Researcher: The target is a VOC family protein from Hyphomicrobiales: MKDIDDISLNHFSFTVEDLDRTVSFFEQVFNFEILSKGPRDTAMIRAVTGLHDADIVVAFMKGPGFVIEFIEYVGQLRSRRMDMRPCDASFAHLALNVPDLEQVQKRAERYGGRPLGKIGTVDTGPNKGKRLMYIQTWDGVTVEIMGGSPP

The starting design is a 90-residue minibinder: MSDEEKAERERKIAELDAQIEAVKAQMLELYASSGASKISASKVADIIDAPDHRPNGELVQAMPSPADIDRMWELHRELRHAKYAKAKLQ

Predicted starting complex, target first:
């Protein structure tokens, strides 16, 4: 009888409005590696999502210690950004440790990311002392970048 | 397919062809008005028509402002979607 301890992470996924730009952003800003990119079988995708007009292109990327998938719906169900904020239910973000918070911020901004707010410092917990900020892409994918000790 | 249905399909394809050409012209204008103008016109055309349709890092670095980068990606996405829609009608 299999134990629930046999469960393991396969990947995370975000639906995005612009797959090519998203892939370029994660490649250029965070050095993620493209594992695969292309269309998917529409019959299977329509069955598993329950969206009868679904048609998608997908990229799988290798990040540091995980795999991430980005999906763009095309055609009739063309992916469109929802205007979600950190306080909205189902909002999600990815958190990455970075060596130089300001350098990564500047690079992210060059590639189309925008800060949601100011840089903060964690005052409790396992990340105490780290500085952090949220960077959001044009499609609303949110990356929390966390640096080392404050200067 | 009825004659009316064939005419409507052909009208939609013609609209998409016009959109594709207009987007390509806007992309060429954007590249000409930026540092990307140092790249030959034939190479710019190859980048616009590349199979993966992704502008490369050289083009991103050639753009003079974040707004120009945003517009470059918006045009690229519009081109991809118009080509996809056209392919579905053929």
């Amino acid at each position: 009888m299999k134990d629930i301890d046999d469960i393991s992470l396969n990947h995370f996924s975000f639906t995005v409005e612009d797959l090519d730009r998203t892939v370029s952003f994660f490649e250029q800003v965070f050095n993620f590696e493209i594992l695969s990119k292309g269309p998917r079988d529409t019959a299977m995708i329509r069955a598993v999502t329950g969206l009868h007009d679904a048609d998608i292109v997908v990229a799988f990327m290798k990040g540091p210690g995980f795999v991430i998938e980005f999906i763009e719906y095309v055609g009739q169900l063309r992916s469109r950004r929802m205007d979600m904020r950190p306080c909205d239910a189902s909002f999600a973000h990815l958190a990455l440790n970075v060596p130089d918070l300001e350098q990564v911020q500047k690079r992210a901004e060059r590639y189309g990311g925008r800060p949601l707010g100011k840089i903060g410092t964690v005052d409790t917990g396992p990340n105490k002392g780290k500085r952090l900020m949220y960077i959001q892409t044009w499609d609303g994918v949110t990356v929390e970048i966390m640096g080392g000790s404050p200067p | 397919m009825s004659d009316e249905e064939k005419a409507e399909r052909e009208r939609k394809i013609a609209e998409l062809d016009a959109q594709i050409e207009a987007v390509k012209a806007q992309m060429l204008e954007l590249y000409a008005s930026s540092g990307a103008s140092k790249i030959s016109a034939s190479k710019v055309a190859d980048i616009i028509d590349a199979p993966d349709h992704r502008p490369n890092g050289e083009l991103v670095q050639a753009m003079p402002s974040p707004a120009d980068i945003d517009r470059m990606w918006e045009l690229h996405r519009e081109l991809r979607h118009a080509k996809y829609a056209k392919a579905k009608l053929q």

Where do they meet?

Modeller: Binder helix 4 lies along an acidic patch formed by target Glu17, Asp18, Asp20, Asp55 and Glu72, with target Arg21 and Arg78 nearby. Binder helix 3 reaches the target's helical residues Ser24, Glu27, Arg110 and Tyr111. All structures and outcomes here are computed predictions, unverified by measurement.

Researcher: Does the R80D variant bind better or worse than the starting design?

Modeller: Worse; predicted binding drops. Binder Arg80, in helix 4, forms salt bridges with target Asp18, Asp20 and Glu72. Aspartate brings a negative charge to that acidic cluster, so repulsion probably replaces attraction. The variant has no reliable placement on the target.

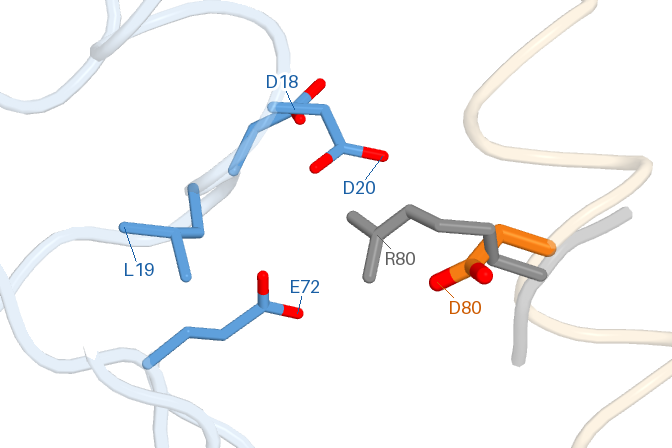
R80D near target Asp18, Asp20 and Glu72, with the old side chain gray, the new one orange and target residues blue. Each close-up shows one of several predicted models, with close polar atoms joined by dashes; the text counts only contacts that most of the models share.

Researcher: Does W73Y disrupt association with the target?

Modeller: Yes, modelled association is weaker. Binder Trp73, also in helix 4, rests against target Asp20, Arg21 and Ser24. Tyrosine is still aromatic, but its smaller ring may cover this helical surface less well. Its own contacts are uncertain.

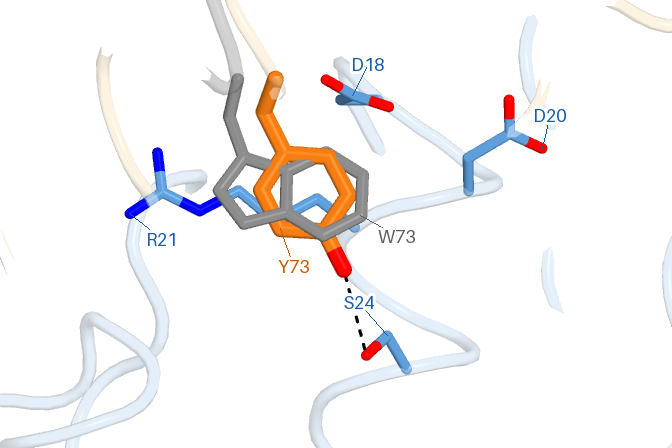
W73Y beside target Asp20, Arg21 and Ser24.

Researcher: True or false: D52N would outperform the starting design.

Modeller: False, they are predicted to roughly tie, so it is not kept. Binder Asp52 sits in a loop and only grazes target Asp20 and Lys37, while asparagine makes no lasting contact. The charge here seems to matter little.

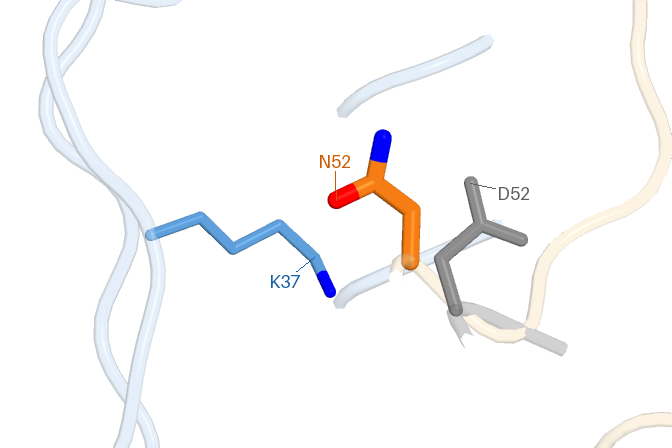
D52N near target Lys37.

Researcher: Does the W73E variant lose affinity?

Modeller: Yes, a large loss is predicted, with no dependable bound arrangement. Glutamate gives up the broad ring covering target Asp20, Arg21 and Ser24. It could in principle pair with that arginine, but lost packing and the neighbouring target acids probably outweigh this.

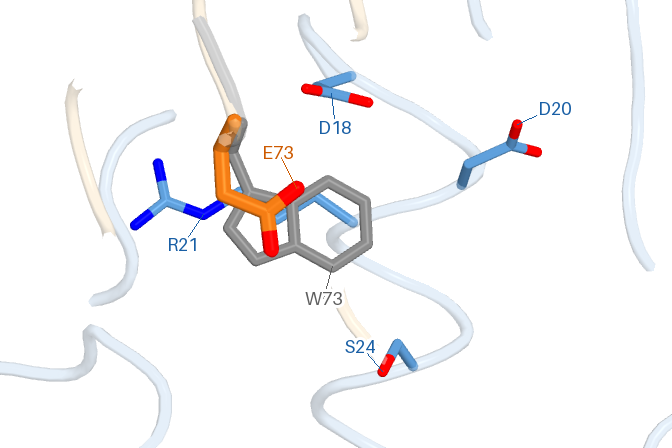
W73E beside target Asp18, Asp20, Arg21 and Ser24.

Researcher: Do M63D, D70E and W73S together do anything to binding?

Modeller: Yes, they greatly weaken predicted binding. In the starting binder, loop residue Met63 makes a backbone hydrogen bond to target Arg110, and Asp70 in helix 4 pairs with target Arg21. None of the replacements can be placed reliably. Shrinking Trp73 to serine is a plausible cause, though this variant cannot separate the substitutions.

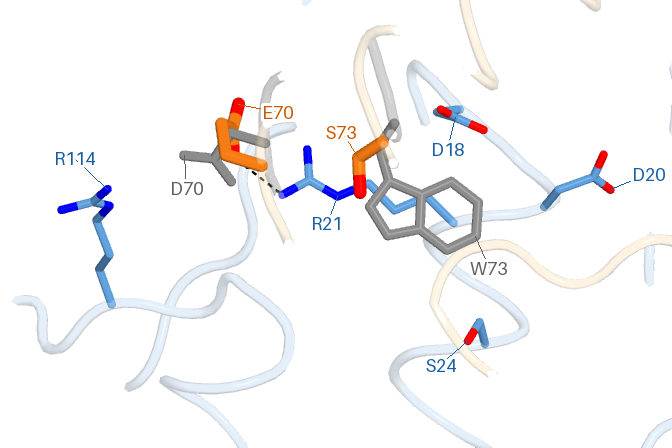
W73S and D70E with target Asp20, Arg21, Ser24 and Arg114.

Researcher: I'm considering ordering W73N. Is it better or worse than the starting design?

Modeller: Far worse; expected binding falls sharply, and the docking is uncertain. Asparagine is neutral, so added charge is not needed for a large loss here. Tyrosine costs less than asparagine or glutamate, suggesting that the target surface around Arg21 favors a broad aromatic face.

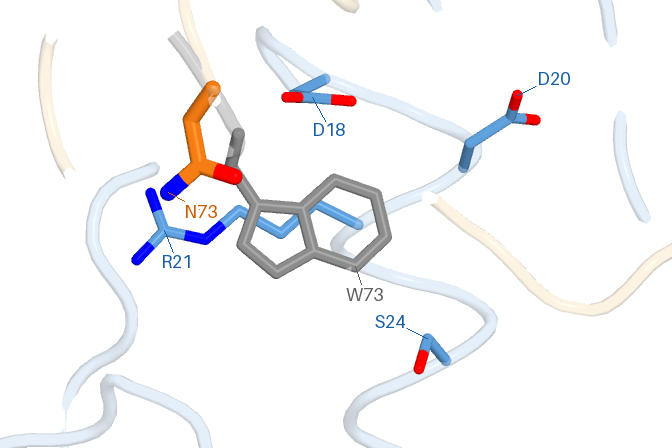
W73N beside target Asp20, Arg21 and Ser24.

Researcher: Does D52H disrupt association?

Modeller: Yes, predicted association suffers, and no clear binding mode emerges. Histidine may be harder for the binder loop to accommodate than aspartate or the similarly shaped asparagine. The faint original contacts with target Asp20 and Lys37 do not explain the loss.

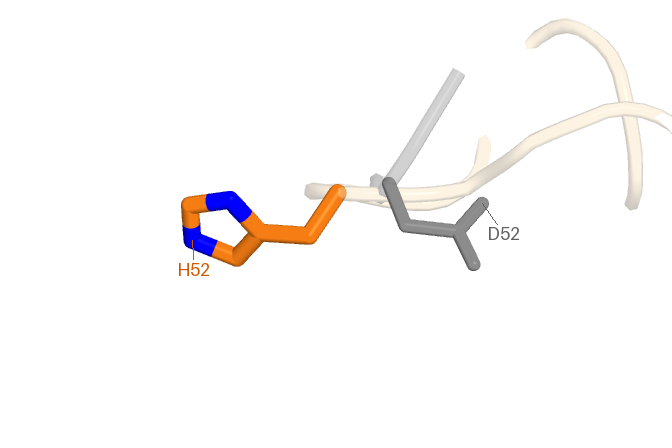
D52H, with no target residue close enough to draw.

Researcher: True or false: P51G would outperform the starting design.

Modeller: True, it is predicted to bind better and becomes the current lead. Binder Pro51 has no stable target contact, and glycine only brushes target Asp20. Nearby, however, binder His53 now packs against target Asp20 and Val23 and hydrogen-bonds to Glu27. Binder Arg54 loses its packing against target Asp20, and binder Val60 loses contacts with target Arg110 and Tyr111. Replacing rigid proline with flexible glycine in this loop may let helix 3 settle differently.

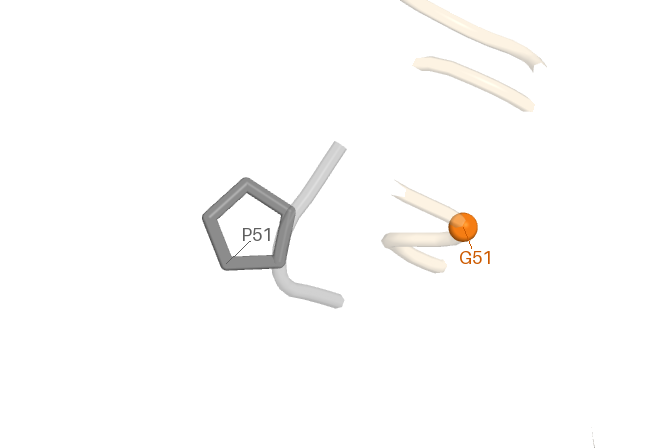
P51G, with the old binder laid onto the new pose and no target residue near enough to draw.

Researcher: Does adding Q61V cost affinity?

Modeller: Yes, modelled affinity falls below that of the current lead. Binder Gln61, in helix 3, now lies against target Tyr111, and valine does too. Elsewhere, binder Tyr84 loses its packing against target Asp55. Valine branches close to the backbone and may suit the helix poorly, but the local contacts give no clear explanation.

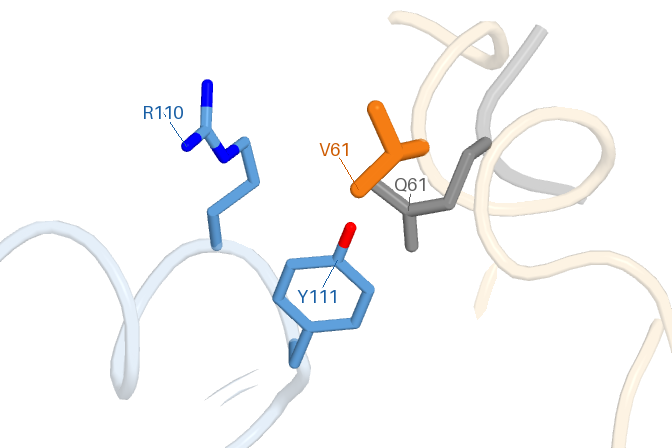
Q61V beside target Arg110 and Tyr111.

Researcher: Does combining H76R, R77E and R80H affect binding at all?

Modeller: Yes, predicted binding is much weaker. In the current lead's helix 4, His76 hydrogen-bonds to target Asp20, Arg77 forms a salt bridge with target Glu17, and Arg80 pairs with target Asp18, Asp20 and Glu72. The variant's contacts are unresolved. A new arginine at 76 apparently cannot offset an acid at 77 and a shorter, mostly neutral histidine at 80, although the individual effects are unknown.

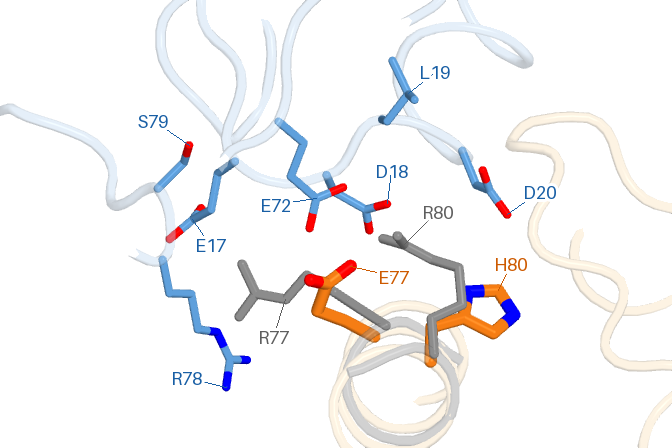
R77E and R80H laid onto the earlier design's pose, near target Glu17, Asp18, Asp20 and Glu72.

Researcher: Would R77D alone bind better or worse than the current lead?

Modeller: Far worse, by prediction, with no trustworthy bound position. Besides its salt bridge, binder Arg77 hydrogen-bonds to the backbone of target Glu17 and packs against target Glu17 and Asp18. Its closeness to target Arg78 might make an acid look attractive, but short, negative aspartate probably sacrifices those contacts and repels both target acids.

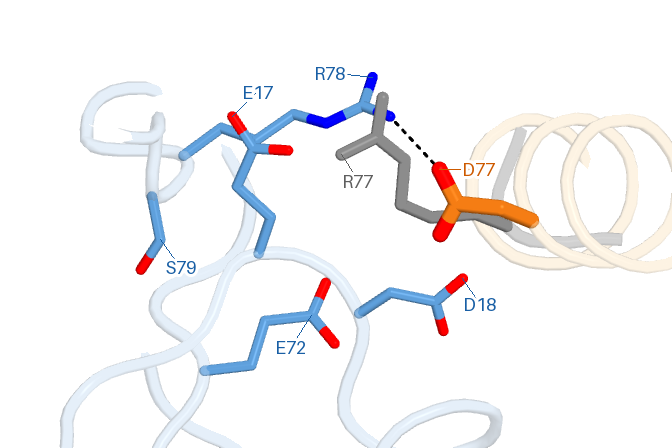
R77D among target Glu17, Asp18, Glu72 and Arg78.

Researcher: Do G57A, Q61M and P64S disrupt association?

Modeller: No, predicted association improves, and all three join P51G in the current lead. Binder Met61 packs against target Arg110 as well as Tyr111, perhaps because its long, flexible side chain fits where valine's does not. Binder Ala57 skims target Ser24, as glycine does, and may stabilize helix 3. Loop position 64 has no persistent contact either way. Binder His81 and Tyr84 also gain packing against target Val74 and Pro39, respectively. No single substitution can take the credit.

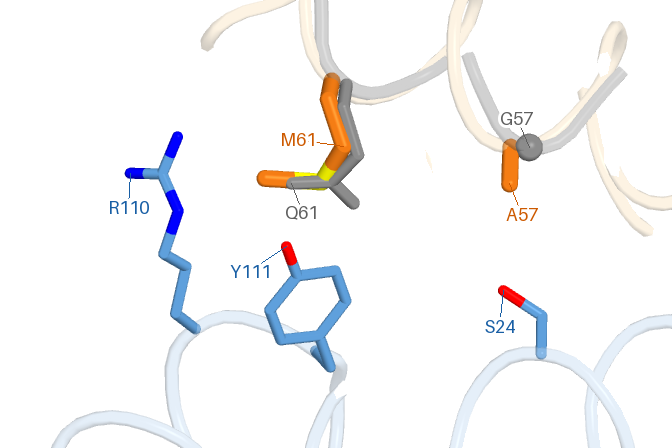
Q61M and G57A with target Ser24, Arg110 and Tyr111.

Researcher: True or false: N56M would outperform the current lead.

Modeller: True, computed binding improves, and the substitution is carried forward. The contacts do not explain why. Neither side chain at this helix 3 position steadily touches the target, and binder Tyr84 even loses its hydrogen bond to target Asp55 and its packing against target Pro39 and Val57.

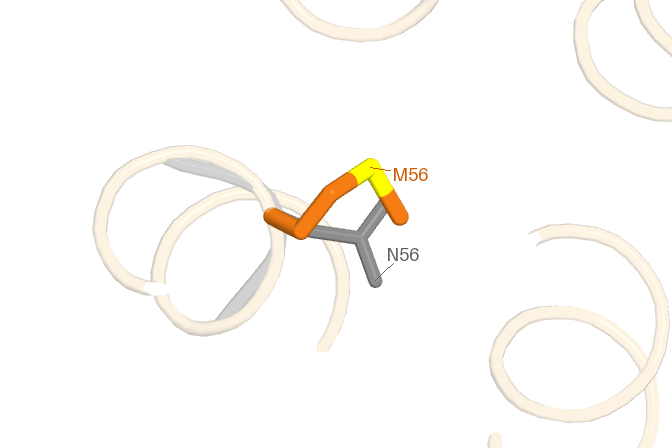
N56M, with no target residue within drawing range.

Researcher: Does the variant with A57L, D70N and H76L lose affinity?

Modeller: Yes, predicted affinity drops steeply. Binder Leu57 packs against target Ser24 and Gln28, and binder Tyr84 regains its hydrogen bond to target Asp55. However, binder Asn70 makes only a hydrogen bond to target Arg21 in place of a salt bridge, and binder Leu76 loses histidine's hydrogen bond and packing with target Asp20. Binder His53 also stops packing against target Asp20, Val23 and Lys37. Together, these losses seem to outweigh the gains.

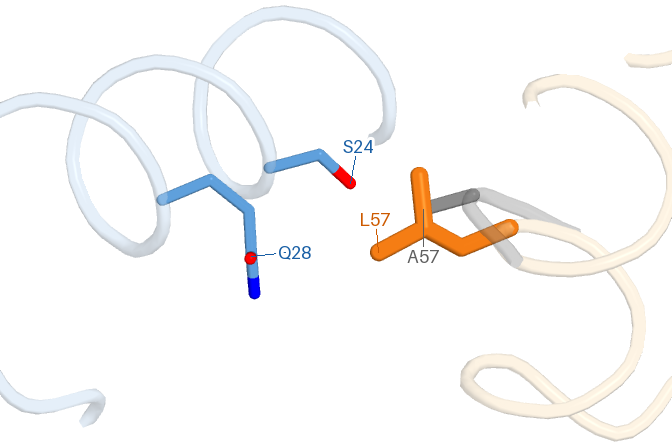
A57L beside target Ser24 and Gln28.

Researcher: Do R77Q, E78R and R80Y change binding?

Modeller: Yes, they are expected to weaken it severely, leaving the complex poorly defined. All three original helix 4 residues form salt bridges: the arginines with the target's acidic patch, and binder Glu78 with target Arg78. Glutamine and tyrosine are neutral, while the new arginine could face a like charge. Poorer charge matching is the likely combined cause.

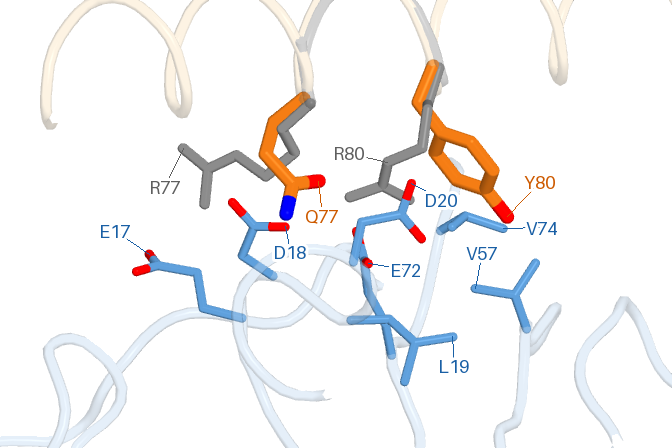
R77Q and R80Y laid onto the earlier design's pose, near target Glu17, Asp18, Asp20 and Glu72.

Researcher: If I order R77M, H81W and K88R together, should I expect better or worse binding?

Modeller: Much worse predicted binding than the current lead, with no settled interface. Methionine cannot keep the salt bridge from binder Arg77 to target Glu17. Further along helix 4, His81 hydrogen-bonds to target Glu72 and nestles against target Val74 and Arg78, where tryptophan may be too bulky. Binder Lys88 pairs with target Asp55, and arginine at least preserves that charge. The share of each substitution is unknown.

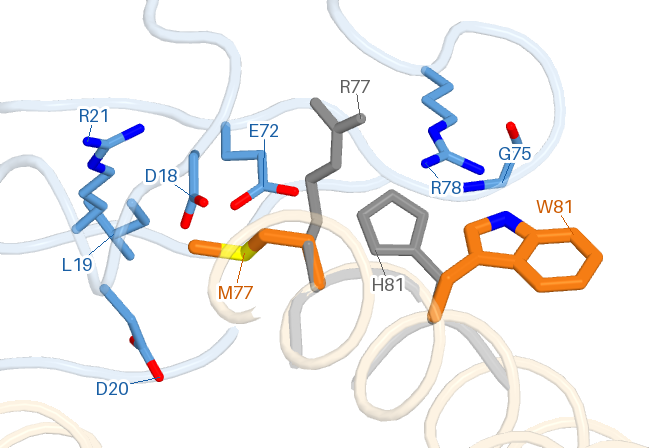
R77M and H81W laid onto the earlier design's pose, near target Asp18, Glu72 and Arg78.

Researcher: Which design comes out best overall?

Modeller: The one carrying P51G, N56M, G57A, Q61M and P64S, which has a confidently modelled interface and is predicted to bind far better than the start: MSDEEKAERERKIAELDAQIEAVKAQMLELYASSGASKISASKVADIIDAGDHRPMAELVMAMSSPADIDRMWELHRELRHAKYAKAKLQ

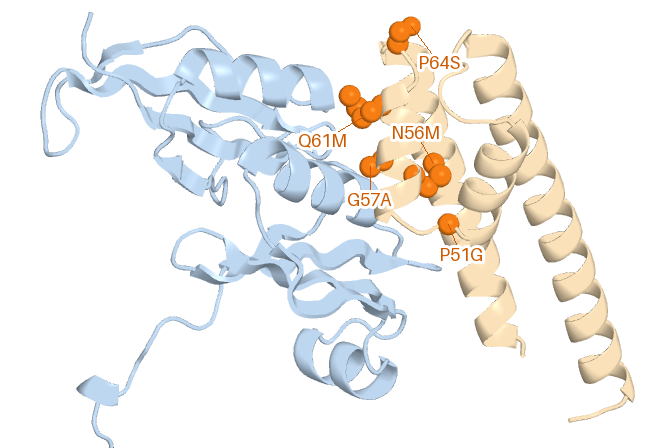
The final complex, with the target pale blue, the binder pale orange and side chains that differ from the start as orange spheres.

Researcher: What does this target want from a binder?

Modeller: The predictions favor a helix 4 that matches the target's charges. The clearest cases are binder Arg77 and Arg80 facing the acidic patch, along with the large aromatic Trp73 across target Asp20, Arg21 and Ser24. Contacts and combined substitutions also support keeping binder His76 and His81 as hydrogen-bond partners, Asp70 and Glu78 opposite target arginines, and Lys88 opposite target Asp55, where binder Tyr84 packs too.

The predicted gains come from helix 3 and its flanking loops: flexible Gly51, which appears to let His53 engage; Met61 against target Arg110 and Tyr111, as a set with Ala57 and Ser64; and Met56, for unclear reasons. In the binder, the predictions argue against acids at 77 or 80, smaller side chains at 73, histidine at 52 and valine at 61.